Redesigning a minibinder against a glycosyltransferase

The target, a glycosyltransferase family 4 protein from Mesohalobacter halotolerans, possibly a single domain of it: MWSSHNLWCKHLEYIQNFSLGSKSYQNEQNIQLKGHSQAFKIIHVTNLRSQKDHLTALKAIKQLVGDGIVLSYHLIGGYDKNSEYYKNLINFIQKHHLEKYVFIYGSQTNIAGLLEQADMALLSSVSEGLPVSLIEYAQAKLLLVVTDVGQCKDVVGDFGLVVNPSNNEELVKAITYNYKHPEDASKNAEKLY

The starting design, an 86-residue helical minibinder: MSLSELEEILAGEDPDDVYLLLVRFIRRAERRLANSPASEEEYRLAEEAQRLLEEYKRAPPSEKERVKERIRAVLRELIRRRAAAQ

Here is the predicted structure of the unmutated complex.
């Protein structure tokens, strides 16, 4: 327990110093998050690979849109447009008419600037160690939803919502909570600092 | 964070929707202040906006417009100071 906390603190300090070097690339040097200006903006920073399980997230987005929540889902990261995984994601988006809510950007250099525009960050992976994106999310003080894999639950602690992997129903509940109570994560972010 | 985004939010008809959009707007403002040099007055304005937002949530319907106008004034001044510092 004590050693896990110390490792987390050292990892955050290292990532924090590295991220400060990239702050000069403000929103003006990067693209803007697309979609409805008042949408609840969910950002997912990772390459589009099956381990990251964007499909479970898309199932949750479909249900939330159907429930009348004004939101948008932003995928930041590299992908192979010829892969079956990418084709499956595109097919799901098209089949369920989610083009106005789900946006794919490819690789981006100014991640901090994109995170600044978002309301919530997502990690839906079915397996992880300690992903760098989780540290970037915490540094940006975003509302968080993460899956209970690897070290993600331990790192997040009380500062984010933890769901079981592959469970779109739990994702729907967690996202709905953050949508309705955005002030709670602000208090948790203050505890981190 | 622009003045036009703020005015769009404040033009909303449903006070509950206005409240949630203001929470998100102010959180983004606070994160921006934390990620760049900011004056003591800019921090004070952000803190005042947060206090007024909590008052707005609790205010009876007859008082919500008055509190919203105070929020407008505080956030317009914060935006003005951020732009002047550029």
């Amino acid at each position: 327990m004590w050693s896990s906390h110390n490792l987390w603190c050292k990892h955050l300090e290292y990532i924090q110093n590295f991220s400060l070097g990239s702050k000069s690339y403000q929103n003006e040097q990067n693209i803007q998050l697309k979609g409805h200006s008042q949408a609840f903006k969910i950002i997912h920073v990772t390459n589009l690979r099956s381990q990251k399980d964007h499909l479970t997230a898309l199932k949750a987005i479909k249900q939330l849109v159907g429930d009348g929540i004004v939101l948008s889902y932003h995928l930041i990261g590299g992908y192979d447009k010829n892969s079956e995984y990418y084709k499956n994601l595109i097919n799901f988006i098209q089949k369920h008419h989610l083009e106005k809510y789900v946006f794919i950007y490819g690789s981006q250099t100014n991640i901090a600037g994109l995170l600044e525009q978002a309301d919530m960050a997502l990690l839906s992976s079915v397996s992880e160690g300690l992903p760098v994106s989780l540290i970037e999310y915490a540094q940006a003080k975003l509302l968080l939803v993460v899956t209970d894999v690897g070290q993600c639950k331990d790192v997040v602690g009380d500062f984010g919502l933890v769901v079981n992997p592959s469970n779109n129903e739990e994702l729907v509940k967690a996202i709905t909570y953050n949508y309705k109570h955005p002030e709670d994560a602000s208090k948790n972010a203050e505890k981190l600092y | 964070m622009s003045l036009s985004e703020l005015e769009e939010i404040l033009a909303g008809e449903d006070p509950d929707d206005v409240y949630l959009l203001l929470v998100r707007f102010i959180r983004r403002a606070e994160r921006r202040l934390a990620n760049s040099p900011a004056s003591e007055e800019e921090y004070r304005l952000a803190e005042e906006a947060q206090r007024l937002l909590e008052e707005y949530k609790r205010a009876p319907p007859s008082e919500k417009e008055r509190v919203k106008e105070r929020i407008r004034a505080v956030l317009r001044e914060l935006i003005r100071r951020r732009a002047a510092a550029q």

The site combined the target's Ser37–Lys41 segment, the stretch from Leu115 to Asp119, the turn around Lys141, and the helix bearing Pro182 and Ser186. The binder met it mainly through helix 2. Leu20 and Val23 lay against target Pro182, while Arg24, Arg27, Arg28, Arg31 and Arg32 faced exposed backbone and the acidic target residues Glu116 and Asp119. From helix 1, Glu8 hydrogen-bonded to target Ser37.

All structures and binding effects here were computed and would need confirming by experiment. Each design was built on, and compared with, the best one so far, the incumbent.

The first design carried I9L and Q50R, and its predicted affinity was higher. Leu9 only grazed target Gln38, as isoleucine had, and position 50 in helix 3 stayed off the interface, so neither offered a direct explanation. Elsewhere, binder Tyr19 gained a hydrogen bond to target Glu183, and Asn35 one to the backbone of target Gln139. This became the incumbent.

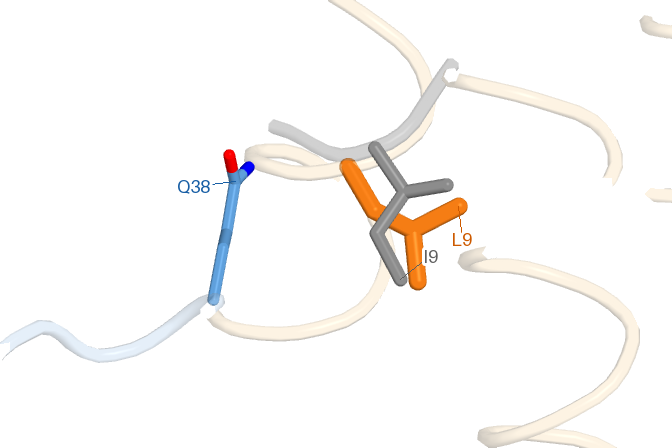
I9L beside target Gln38, with the old side chain gray, the new one orange and target residues blue. The close-ups each come from a single predicted structure, whose polar contacts are dashed; the discussion ignores those that don't recur across predictions.

With L9I, R27V and K57D, predicted affinity decreased. Val27 could not reproduce the arginine's hydrogen bond to the backbone of target Lys141, and Asp57 gave up the lysine's salt bridge to target Glu183. The pose shifted as well. Those losses seemed likelier causes than the reversion at peripheral position 9.

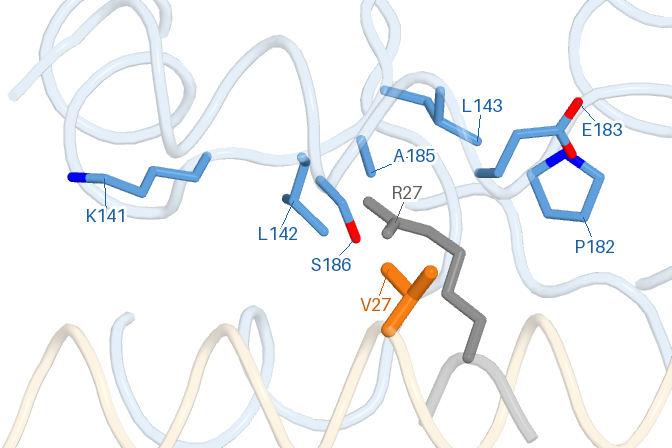
R27V among target Lys141, Leu143, Pro182 and Ser186.

R24M with R27S gave a much lower predicted affinity, and no reliable pose emerged. In the incumbent, Arg24 had hydrogen-bonded to the backbone of target Gln38, rested on target Phe40 and paired with target Asp119. Methionine offers length without charge or hydrogen-bond donors, and serine was probably too short to reach the target backbone as Arg27 had.

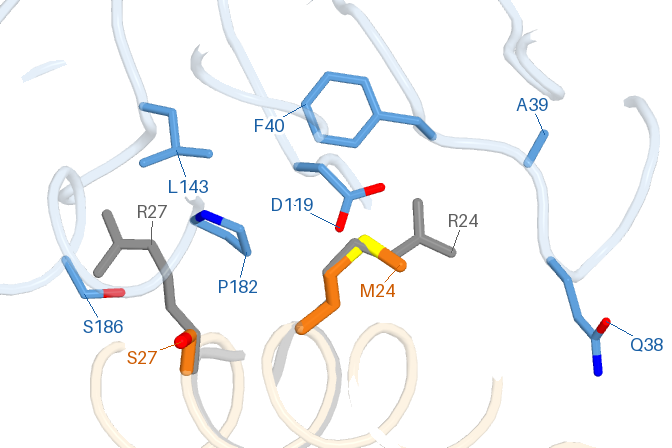
R24M and R27S overlaid on the incumbent's pose, near target Gln38, Phe40, Asp119 and Ser186.

The design with L9N, R28Y and N35Y was expected to be a far weaker binder. Its placement was too uncertain to interpret, but tyrosine could not have kept Arg28's salt bridge to target Asp119. A second ring replaced Asn35, which had bonded to the backbone of target Gln139.

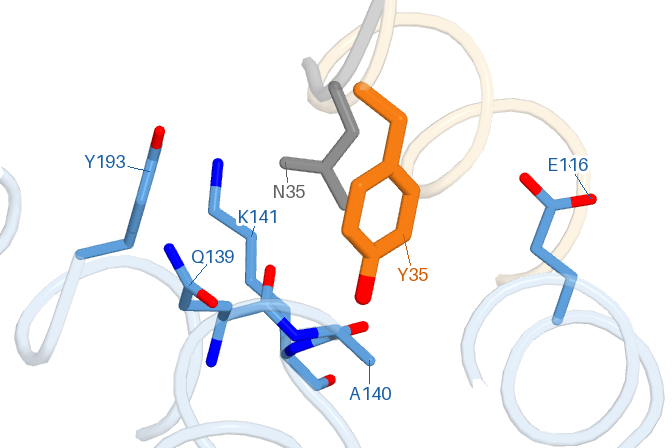
N35Y overlaid on the incumbent's pose, near target Glu116, Gln139 and Lys141.

Predicted affinity was lower for R27N, R28S and A34Y. Each new residue found a partner: Asn27 bonded to the backbone of target Pro182, Ser28 to that of target Glu116, and Tyr34 to target Tyr193. These apparently did not repay the loss of the arginines' links to target Lys141 and Asp119, along with the hydrogen bonds from binder Glu8 and Tyr19.

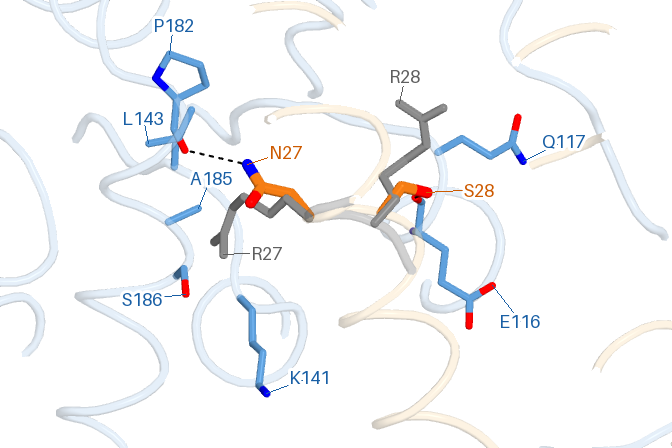
R27N and R28S near target Glu116, Gln117, Lys141 and Pro182.

Combining L20A, V23F and R50K decreased predicted affinity sharply and left the pose unresolved. Positions 20 and 23 had both covered target Pro182, whose ring offers a nonpolar surface, and one side chain shrank as the other grew. The design could not separate their effects. Position 50 had been away from the target.

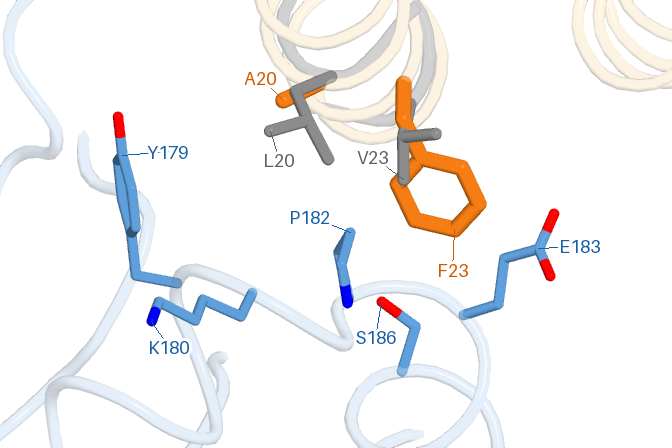
V23F and L20A around target Tyr179, Pro182 and Glu183.

For E8R, V23E and R27M, predicted affinity was far lower, with no dependable model of the complex. Glu23 would have put a carboxylate next to target Pro182 and Glu183, plausibly a poor match for both. The other substitutions removed the side chains that had bonded to target Ser37 and the backbone of target Lys141.

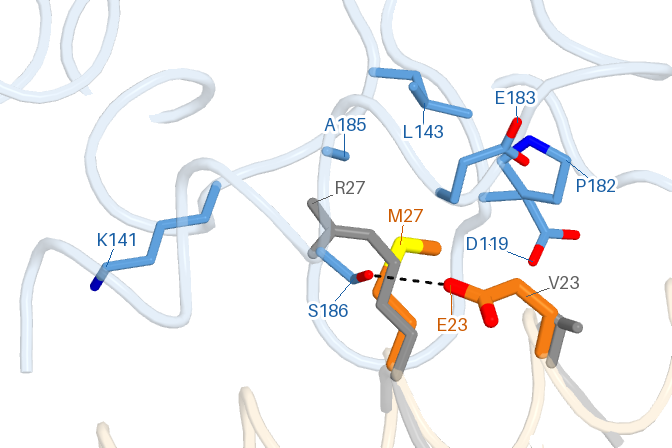
R27M and V23E near target Lys141, Pro182 and Glu183.

Y19L, R24I and E30M together were expected to make a much weaker binder. No convincing pose was found. Leucine lacks the hydroxyl that Tyr19 offered target Glu183, and isoleucine could supply neither Arg24's backbone hydrogen bond nor its charge. Glu30 had made no lasting contact.

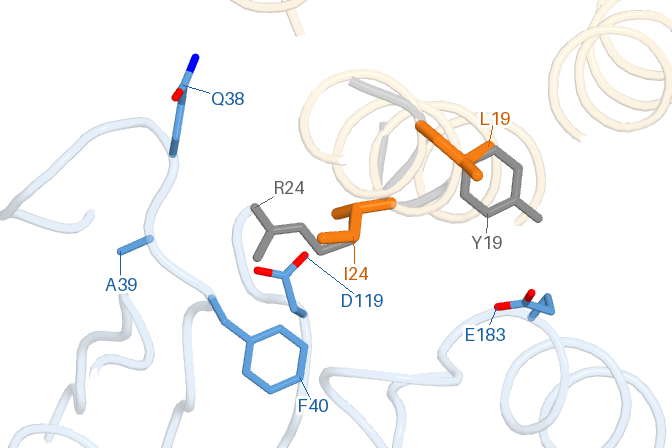
R24I and Y19L overlaid on the incumbent's pose, near target Gln38, Asp119 and Glu183.

With E5Q, D17E and V23F, predicted affinity increased. Phe23 kept the valine's contacts with target Pro182 and Glu183 and extended to target Ser186, while Gln5 settled against target Ser37 and Glu17 remained free. Broader packing may have outweighed the loss of binder Arg24's salt bridge and Asn35's hydrogen bond. Since phenylalanine was accommodated here with Leu20 intact, L20A became the main suspect in the earlier V23F design. All three substitutions were carried forward.

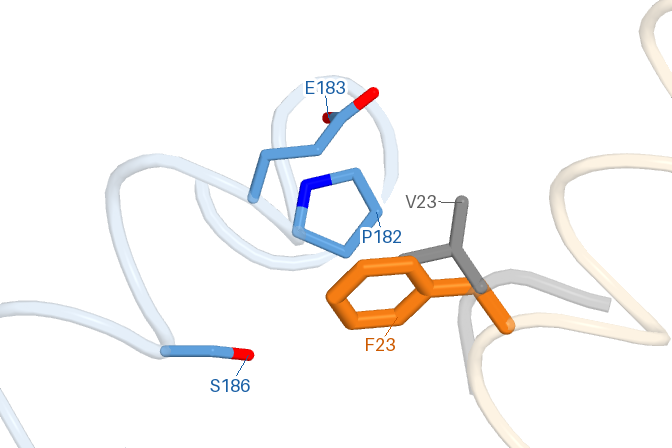
V23F against target Pro182, Glu183 and Ser186.

Predicted affinity decreased greatly with L20Q, R28L and S36N. Gln20 left target Pro182 and only skimmed target Tyr179 and Lys180. Leu28 lost the salt bridge to target Asp119 and the close fit against target Gln117, and Asn36 added only a glancing touch on target Glu116. Binder Arg24 paired with that aspartate again, evidently without making up the difference.

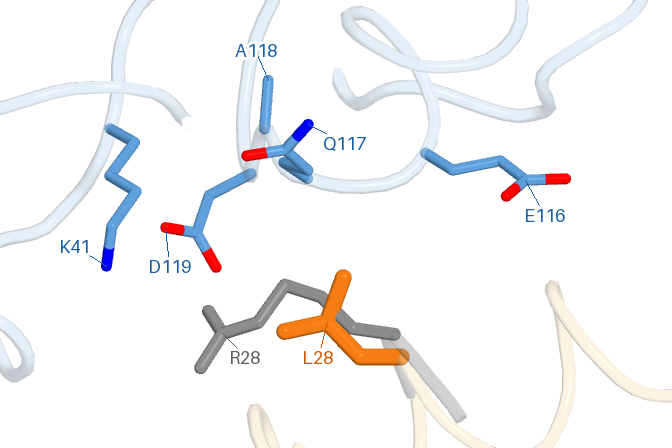
R28L near target Lys41, Gln117 and Asp119.

F23Y, R31V and R32Y produced a far lower predicted affinity and no trustworthy pose. Arg31 had hydrogen-bonded to the backbones of target Leu115, Ala118 and Ala140. A guanidinium group suits such a cluster of carbonyls, whereas valine's side chain can donate nothing. Arg32's salt bridge to target Glu116 was also forfeited, and the effect of the added hydroxyl at position 23 could not be judged.

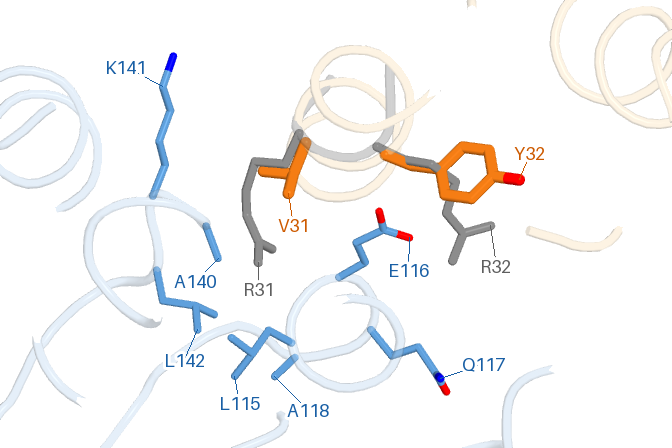
R31V and R32Y overlaid on the incumbent's pose, near target Leu115, Glu116, Ala118 and Ala140.

The pair L20N and R27E was expected to be a much weaker binder, and could not be placed with any certainty. Asparagine made the cover over target Pro182 polar. Glutamate reversed the charge of a residue that had been hydrogen-bonding to target Ser186 and the backbone of target Lys141, with acidic target Glu190 nearby.

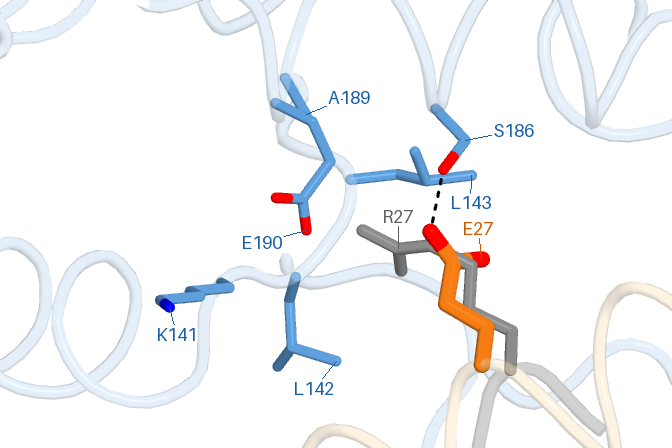
R27E near target Lys141, Ser186 and Glu190.

After E17P, L20A and K57A, predicted affinity was much lower and the binding mode unclear. Alanine again would have offered little surface to target Pro182, and Lys57's salt bridge to target Glu183 was removed. Position 17 had no steady partner, although proline there might have disturbed the start of helix 2.

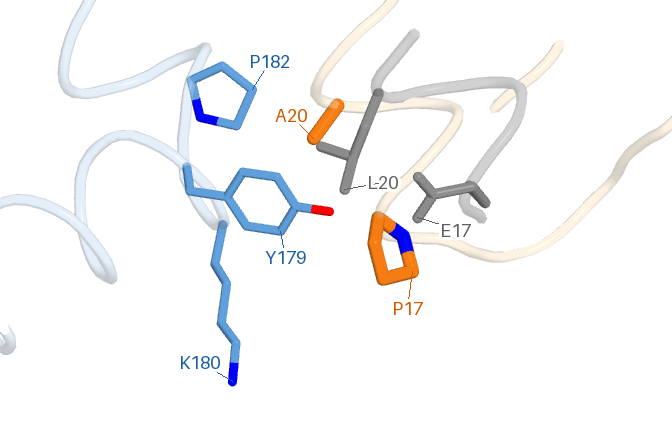
L20A and E17P overlaid on the incumbent's pose, near target Tyr179, Lys180 and Pro182.

D16E with Y43R increased predicted affinity. Neither position engaged the target before or after, and binder Glu8 merely lost its packing on target Gln38, so the contacts did not explain the gain. This design became the incumbent.

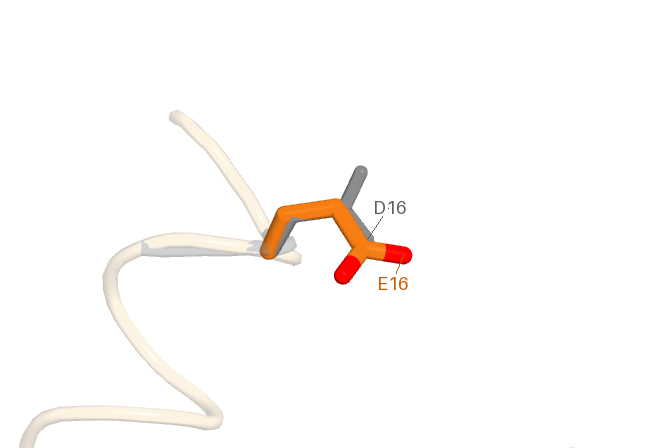
D16E, with no target residue close enough to be drawn.

Predicted affinity was far lower with R27D, R28K and K57T. Lys28 preserved the salt bridge to target Asp119 and bonded to the backbone of target Gln117, making it the least likely culprit. Asp27 lost all the arginine's contacts, which by now included a salt bridge to target Glu190, and Thr57 no longer engaged target Glu183. Binder Arg31 also lost part of its hold, around target Ala140 and Leu142.

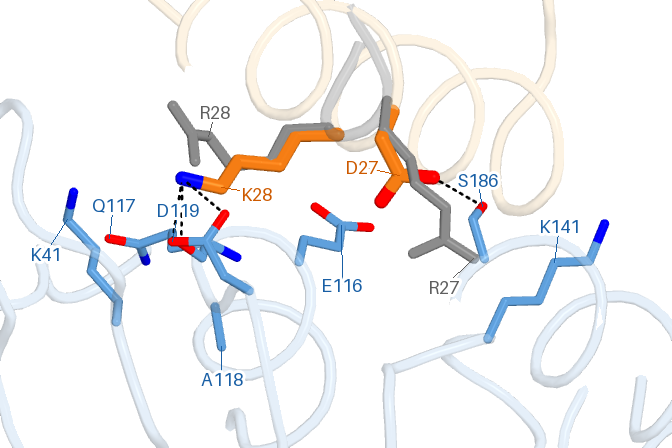
R28K and R27D near target Gln117, Asp119, Lys141 and Ser186.

The design with N35R, E42D and P61E was expected to be a stronger binder. Where Asn35 had brushed target Glu116, arginine also came lightly against target Ala112, Gln139 and Ala140. Positive charge near that glutamate might have helped, but no salt bridge formed and positions 42 and 61 stayed off the interface, so the cause was uncertain. All three were kept.

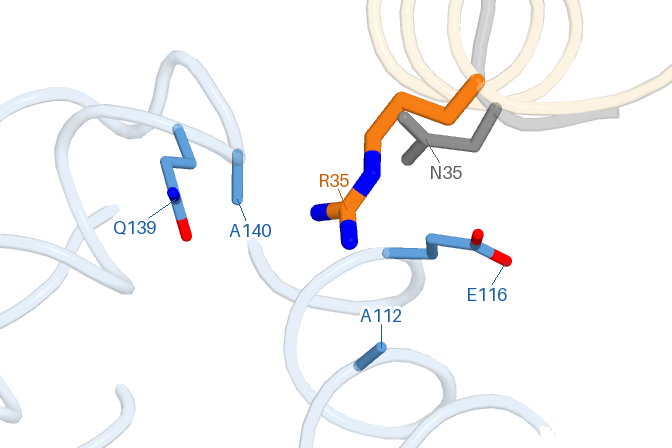
N35R near target Ala112, Glu116, Gln139 and Ala140.

That design was the best of the run, with a confidently modelled interface and a much higher predicted affinity than the start. It carried E5Q, I9L, D16E, D17E, V23F, N35R, E42D, Y43R, Q50R and P61E.

Its sequence: MSLSQLEELLAGEDPEEVYLLLFRFIRRAERRLARSPASEEDRRLAEEARRLLEEYKRAPESEKERVKERIRAVLRELIRRRAAAQ

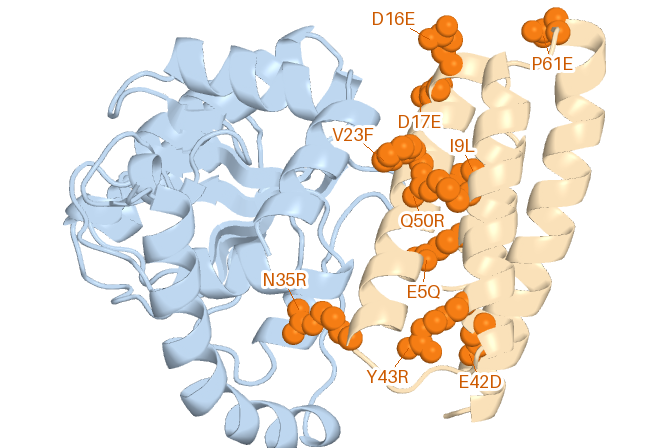
The final complex, with the target pale blue, the binder pale orange and side chains that differ from the start as orange spheres.

The predictions favored a helix presenting a row of arginines beside a compact hydrophobic patch. Arg24, Arg27 and Arg31 supplied long-reaching donors to the target backbone at Gln38, at Lys141, and at Leu115, Ala118 and Ala140, respectively. Positive charges at binder positions 27, 28, 32 and 57 matched target Glu190, Asp119, Glu116 and Glu183. Leucine at 20 and phenylalanine at 23 covered target Pro182, while binder Glu8 and Tyr19 added hydrogen bonds at the edges, to target Ser37 and Glu183.

The predictions disfavored short, nonpolar or acidic replacements for those arginines, small or polar residues at 20, and loss of the charge at 57. Because substitutions always came in groups, these preferences remain inferences. Every design with higher predicted affinity kept the original arginine row and Leu20, and changed mostly the periphery.